Researcher: This site mixes exposed hydrophobic side chains and backbone groups with both acidic and basic residues, so a binder has to cover nonpolar surface while accommodating the charges around it.

The target is a RadC-like JAB domain-containing protein: MREELVAKRYLCAKIAGPLILEYYLLVSPLAEDLEIYGVKIVERRSGVAAIAPGLTTSGRKILHLIDLLSKGTVTPTSLADIVEDWL

The starting minibinder has 76 residues: SARTDRIIEVLMPFLKSLAERIFRKAKRDAGTLDAQIALGNRLAENRFADLPDPEVKARAIEVTKQLVKNLFEAHK

Here is the predicted structure of the unmutated complex.
């Protein structure tokens, strides 16, 4: 399984300092010309991470999901609930 | 074809996981069994719209629909 950085977000927080959020595409080969994709979110200041592997075989859909996650500045702790309803 | 069968076998863990997510969403989002089944079928079809091989796509949709149906039967 390989990881590809897709987006990075910096949030300025008055009390805690900046959050540094990174959004990764996860790629796992399944068969010839067929891959399965997932998402990883890392908050670099704390080192907290979450993974949701094996969500879809569609590159278009997973990149759209990652775009929504990054623009919404979704944190690692929220990832599992979001992907549960993502279809 | 034998190639399609092999691809579906490799996909089976993903299809099972997807069917469970579809089942939970359909039960939550629709009020009658008929509406839940119809929503589940639509979600299964939409999930594989991007697959280029039409035999693999049709089989993945068919298997996912059957797995969702089995979940509805198991939870009667």
């Amino acid at each position: 399984m390989r990881e590809e950085l897709v987006a990075k977000r910096y949030l300025c927080a008055k009390i805690a300092g900046p959050l540094i959020l990174e959004y990764y595409l996860l790629v796992s080969p399944l068969a010839e010309d067929l891959e399965i994709y997932g998402v990883k979110i890392v908050e670099r200041r704390s080192g907290v991470a979450a993974i949701a592997p094996g969500l879809t075989t569609s590159g278009r859909k997973i990149l759209h999901l990652i775009d929504l996650l990054s623009k919404g500045t979704v944190t690692p702790t929220s990832l599992a609930d979001i992907v549960e309803d993502w279809l | 074809s034998a190639r399609t069968d092999r691809i579906i076998e490799v996909l089976m863990p993903f299809l099972k996981s997807l069917a469970e997510r579809i089942f939970r969403k359909a039960k939550r989002d629709a009020g009658t069994l008929d509406a839940q089944i119809a929503l589940g079928n639509r979600l299964a079809e939409n999930r594989f719209a991007d697959l280029p091989d039409p035999e693999v796509k049709a089989r993945a949709i068919e298997v996912t629909k059957q797995l969702v149906k089995n979940l509805f039967e198991a939870h009667k």

Modeller: All structures and outcomes here come from computation, not experiment. Each mutant is compared with the parent sequence, the best design so far. Residues are the binder's unless labelled as the target's.

Researcher: What does p.Arg47Gln do in helix 2?

Modeller: Predicted affinity is much higher. Arg47 hydrogen-bonds to the target's Leu55 backbone but sits near its Lys61. Neutral glutamine keeps the packing against target Leu87 and probably relieves charge repulsion. This mutant becomes the parent sequence.

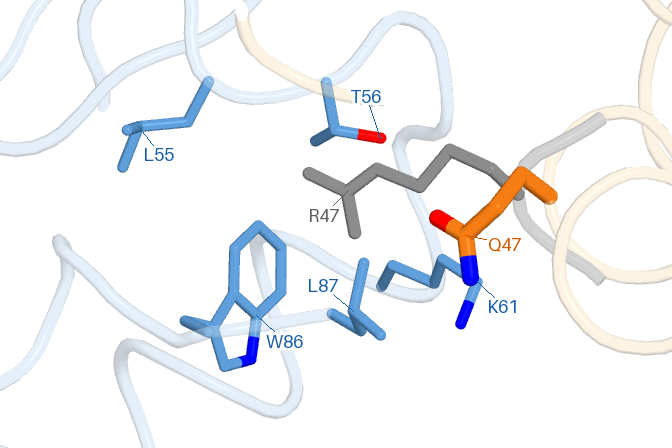
The p.Arg47Gln site, with the old side chain gray, the new one orange, and target residues including Lys61 and Leu87 blue. Here and below, any dashes link polar atoms that lie close in one sampled model; the text goes by what most predictions agree on, which may be fewer bonds.

Researcher: And p.Arg21Tyr, in helix 1?

Modeller: It comes out far behind in the prediction. Arg21 hydrogen-bonds to the backbone of target Leu55 and Trp86, which tyrosine may be unable to match. No reliable bound arrangement emerges, so the new contacts are unknown.

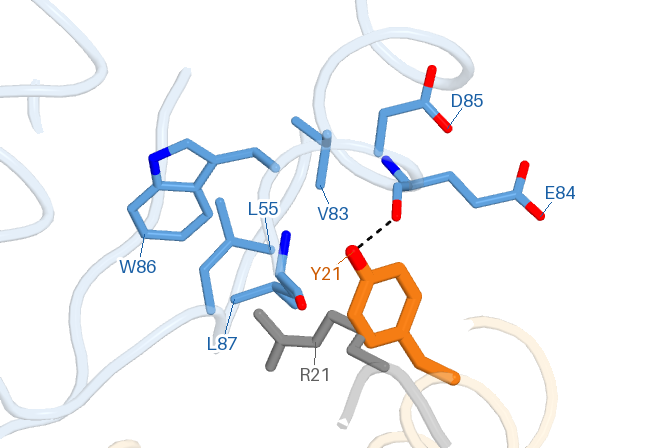
Mutation p.Arg21Tyr with target Leu55 and Trp86.

Researcher: What about p.Ile7Met, earlier in that helix?

Modeller: It is predicted to be tolerated. Isoleucine only grazes target Ala31 and Leu34. Methionine rests against both without evident benefit, so Ile7 stays.

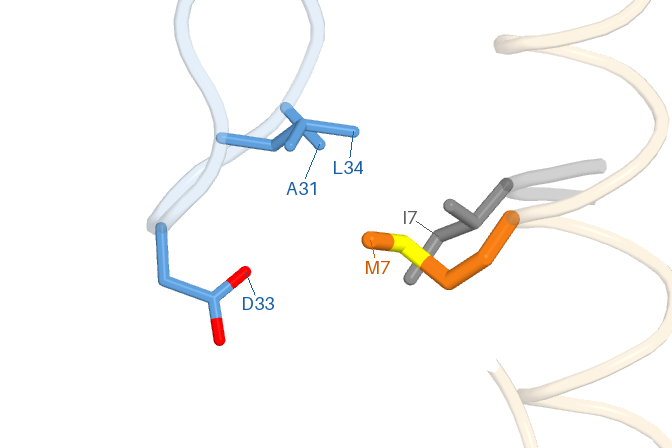
Mutation p.Ile7Met beside target Ala31 and Leu34.

Researcher: Suppose helix 1 takes p.Val10Gln and p.Phe14Tyr together?

Modeller: Predicted affinity is about the same. Position 10 trades contact with target Leu30 for packing against the target's Ala31 and a hydrogen bond to its Glu32 backbone. Tyr14, still aromatic, keeps covering target Ile36, Thr56 and Thr57. The pair is not adopted.

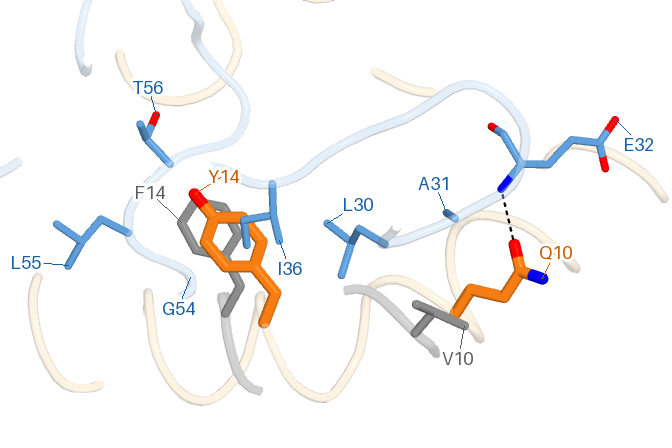
Mutations p.Val10Gln and p.Phe14Tyr with target Ala31, Glu32 and Ile36.

Researcher: And p.Leu18Tyr with p.Arg21Met, further along?

Modeller: The pair is predicted to be severely damaging. Leu18 only brushes target Leu87, while methionine cannot supply Arg21's side-chain hydrogen bonds. That loss is a plausible cause, but there is no dependable pose, and the bulkier Tyr18 could contribute.

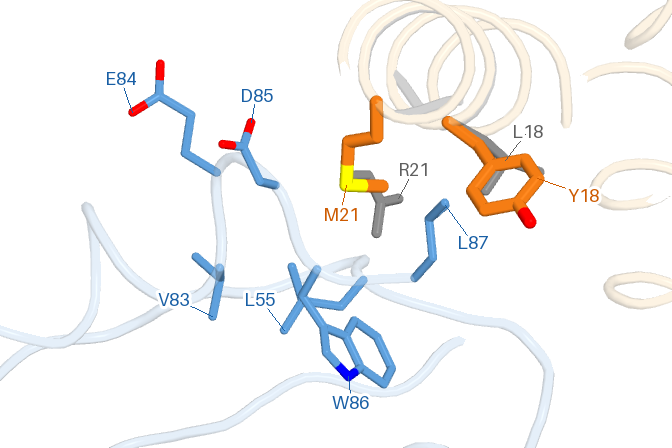
Mutations p.Leu18Tyr and p.Arg21Met laid onto the parent's pose, with target Leu55 and Leu87.

Researcher: How does p.Asp50Pro fare, in the loop after helix 2?

Modeller: The modelled interaction gets weaker. Aspartate hydrogen-bonds to target Ser58, whereas proline merely lies against it, suggesting that the polar contact matters.

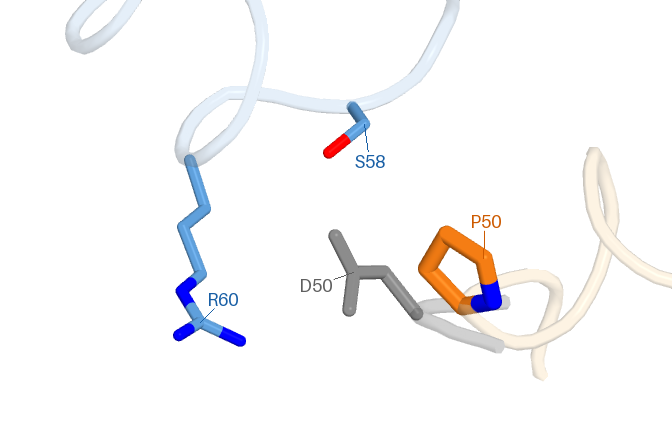
Mutation p.Asp50Pro near target Ser58 and Arg60.

Researcher: Back in helix 1, what of p.Ile7Glu plus p.Arg24Val?

Modeller: Predicted affinity is lower. Glu7 replaces a light nonpolar contact with a negative charge near target Asp33, and Val24 loses arginine's hydrogen bond to the target's Glu84 backbone. Either could be responsible.

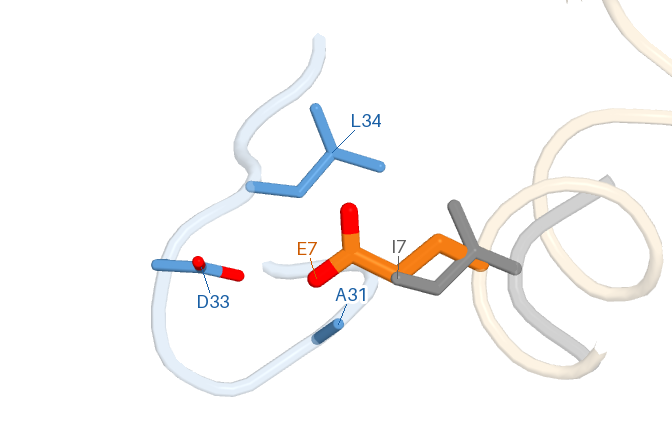
Mutation p.Ile7Glu with target Asp33 and Leu34.

Researcher: And p.Val10Gln with p.Arg24Lys?

Modeller: They come out level with the parent sequence in the prediction. Gln10 again reaches the backbone of target Glu32, while Lys24 loses the hydrogen bond to target Glu84. The effects may be small or may cancel, and neither mutation is kept.

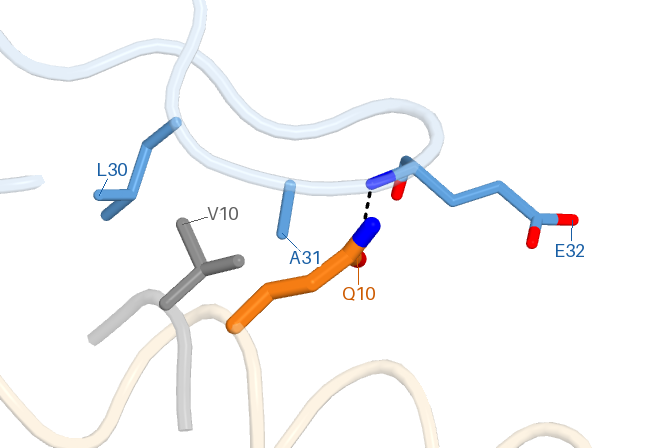
Mutation p.Val10Gln beside target Leu30, Ala31 and Glu32.

Researcher: What about p.Val10Gln with its neighbor p.Leu11Met?

Modeller: The modelled interaction gets stronger, and both enter the parent sequence. Gln10 bonds to the target's Glu32 backbone, and Arg6 gains a salt bridge to that glutamate. Longer, flexible Met11 keeps leucine's contact with target Leu34 and adds target Leu30, which Val10 had covered. The other Gln10 pairs are neutral, hinting at a role for methionine, but neither mutation appears alone.

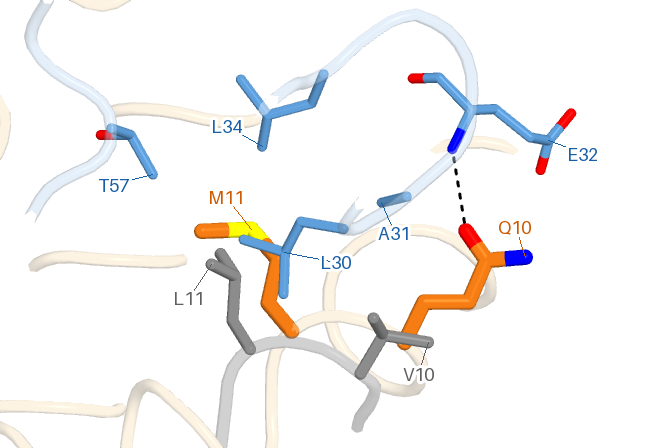
Mutations p.Val10Gln and p.Leu11Met with target Leu30, Glu32 and Leu34.

Researcher: What happens with p.Arg6Val, early in helix 1?

Modeller: Predicted affinity hardly moves. Valine gives up the salt bridge to target Glu32, so that pairing seems dispensable, perhaps because water competes for the charges. Arg6 stays.

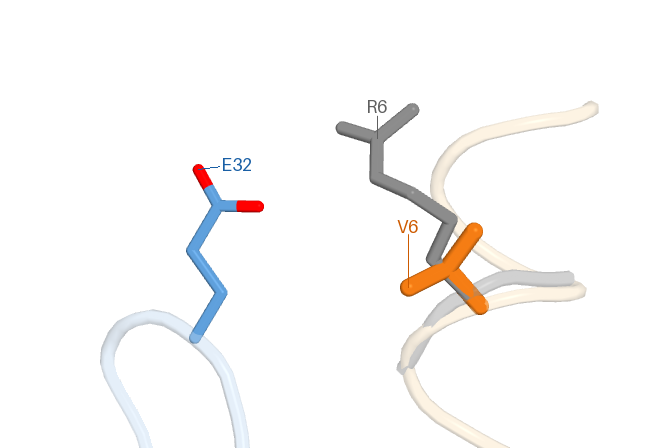
Mutation p.Arg6Val and target Glu32.

Researcher: And p.Phe48Leu, in helix 2?

Modeller: It is predicted to be advantageous and is carried forward. Phe48 scarcely reaches target Thr57, and Leu48 has no stable target contact, so local contacts don't explain the gain. Elsewhere, Arg24, Lys25 and Arg28 add polar contacts with target Glu84 and Asp85, possibly because the helices settle differently.

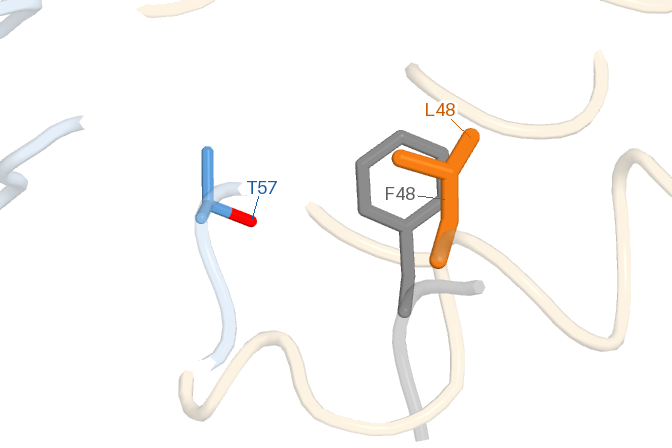
Mutation p.Phe48Leu and target Thr57.

Researcher: How does the loop take p.Asp50Ala?

Modeller: This mutant falls behind in the prediction. In this parent sequence, Asp50 hydrogen-bonds to target Ser58 and forms salt bridges with target Arg60 and Lys61. Alanine, like proline, lacks the carboxylate, which probably explains both results.

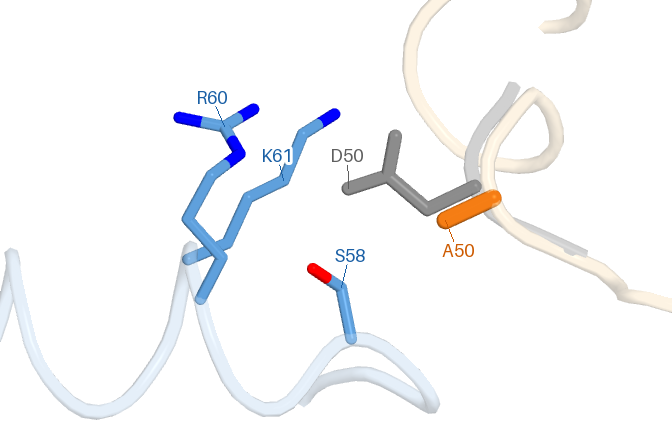
Mutation p.Asp50Ala with target Ser58, Arg60 and Lys61.

Researcher: What about p.Ile7Thr?

Modeller: The modelled interaction is essentially unchanged. Ile7 now leans on target Glu32, while smaller threonine just skims target Ala31 and Leu34. Gln10 also loses its hydrogen bond without apparent cost. Ile7 remains.

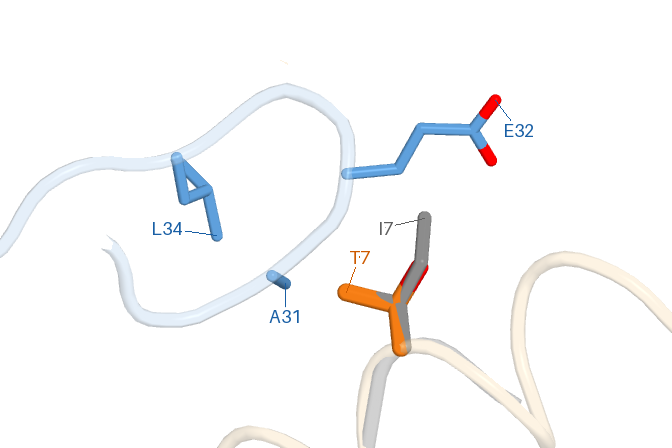
Mutation p.Ile7Thr near target Ala31, Glu32 and Leu34.

Researcher: And p.Arg28Lys, late in helix 1?

Modeller: It is predicted to be tolerated, though it is not kept. Arginine engages target Glu84 and Asp85, whereas lysine pairs only with the aspartate. A positive charge may be enough here.

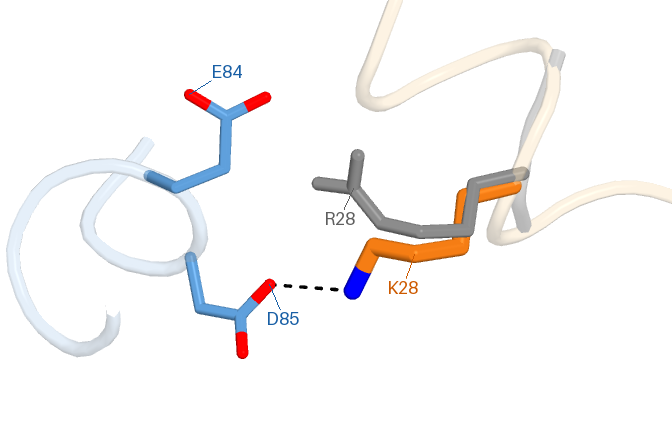
Mutation p.Arg28Lys with target Glu84 and Asp85.

Researcher: What does p.Arg21Leu give?

Modeller: Predicted affinity is far lower. Arg21 both lies against target Leu55 and hydrogen-bonds to its backbone. Short, nonpolar leucine loses that bond and makes only glancing contact with target Leu55 and Leu87.

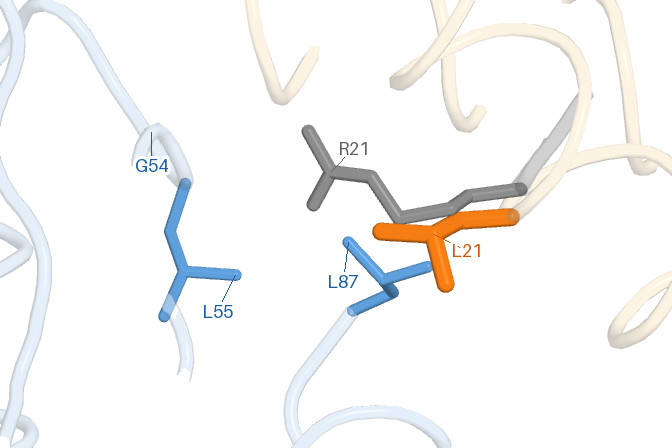
Mutation p.Arg21Leu beside target Leu55 and Leu87.

Researcher: And p.Arg21Phe?

Modeller: The modelled interaction gets much weaker. The ring packs against target Glu84 and Leu87, but the bond to target Leu55 disappears, as do some polar contacts of Lys25 and Arg28. Bulk apparently cannot replace arginine's hydrogen bonding.

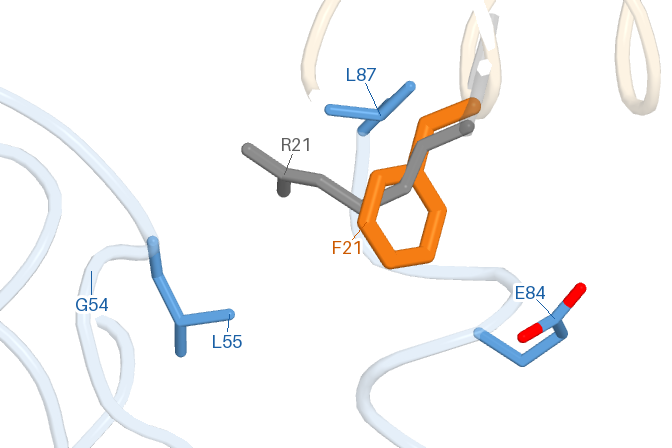
Mutation p.Arg21Phe with target Leu55, Glu84 and Leu87.

Researcher: How about p.Arg6Lys with p.Phe14Asp?

Modeller: Together they are predicted to be highly damaging. Lys6 loses the salt bridge to target Glu32, but so does the tolerated Val6, making Asp14 the likelier cause. It gives up the ring's contacts with target Thr56 and Thr57 and puts a charge against hydrophobic target Leu30 and Ile36.

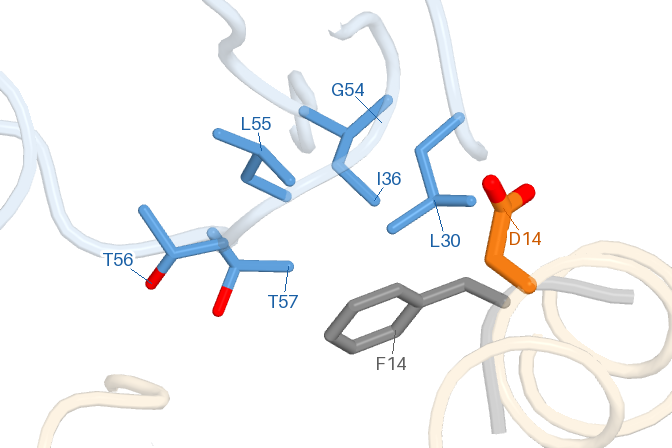
Mutation p.Phe14Asp among target Leu30, Ile36, Thr56 and Thr57.

Researcher: Which design is best overall?

Modeller: The one carrying p.Val10Gln, p.Leu11Met, p.Arg47Gln and p.Phe48Leu. It comes out far ahead of the start in the prediction, with a confidently modelled interface.

Its sequence is: SARTDRIIEQMMPFLKSLAERIFRKAKRDAGTLDAQIALGNRLAENQLADLPDPEVKARAIEVTKQLVKNLFEAHK

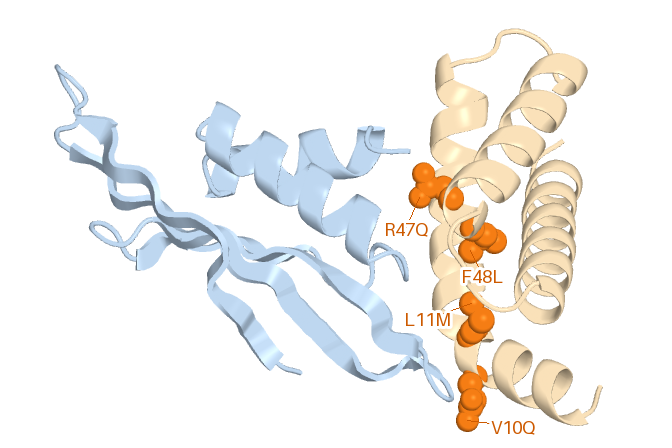
The final complex, with the target pale blue, the binder pale orange, and side chains that differ from the start as orange spheres.

Researcher: So what does this target want from a binder?

Modeller: The predictions favor arginine at 21 to hydrogen-bond to the target's Leu55 backbone, an aromatic ring at 14 over its Leu30 and Ile36, and aspartate at 50 beside its Ser58, Arg60 and Lys61. They also favor neutral glutamine at 47, leucine at 48, and Gln10 together with Met11. Basic residues at 24, 25 and 28 complement target Glu84 and Asp85, while positions 6 and 7 allow some variety.

They argue against arginine at 47 near target Lys61, hydrophobic or aromatic replacements at 21, and removing the carboxylate at 50. Acidic residues at 7 or 14 and valine at 24 also look best avoided, though that evidence comes only from paired mutations.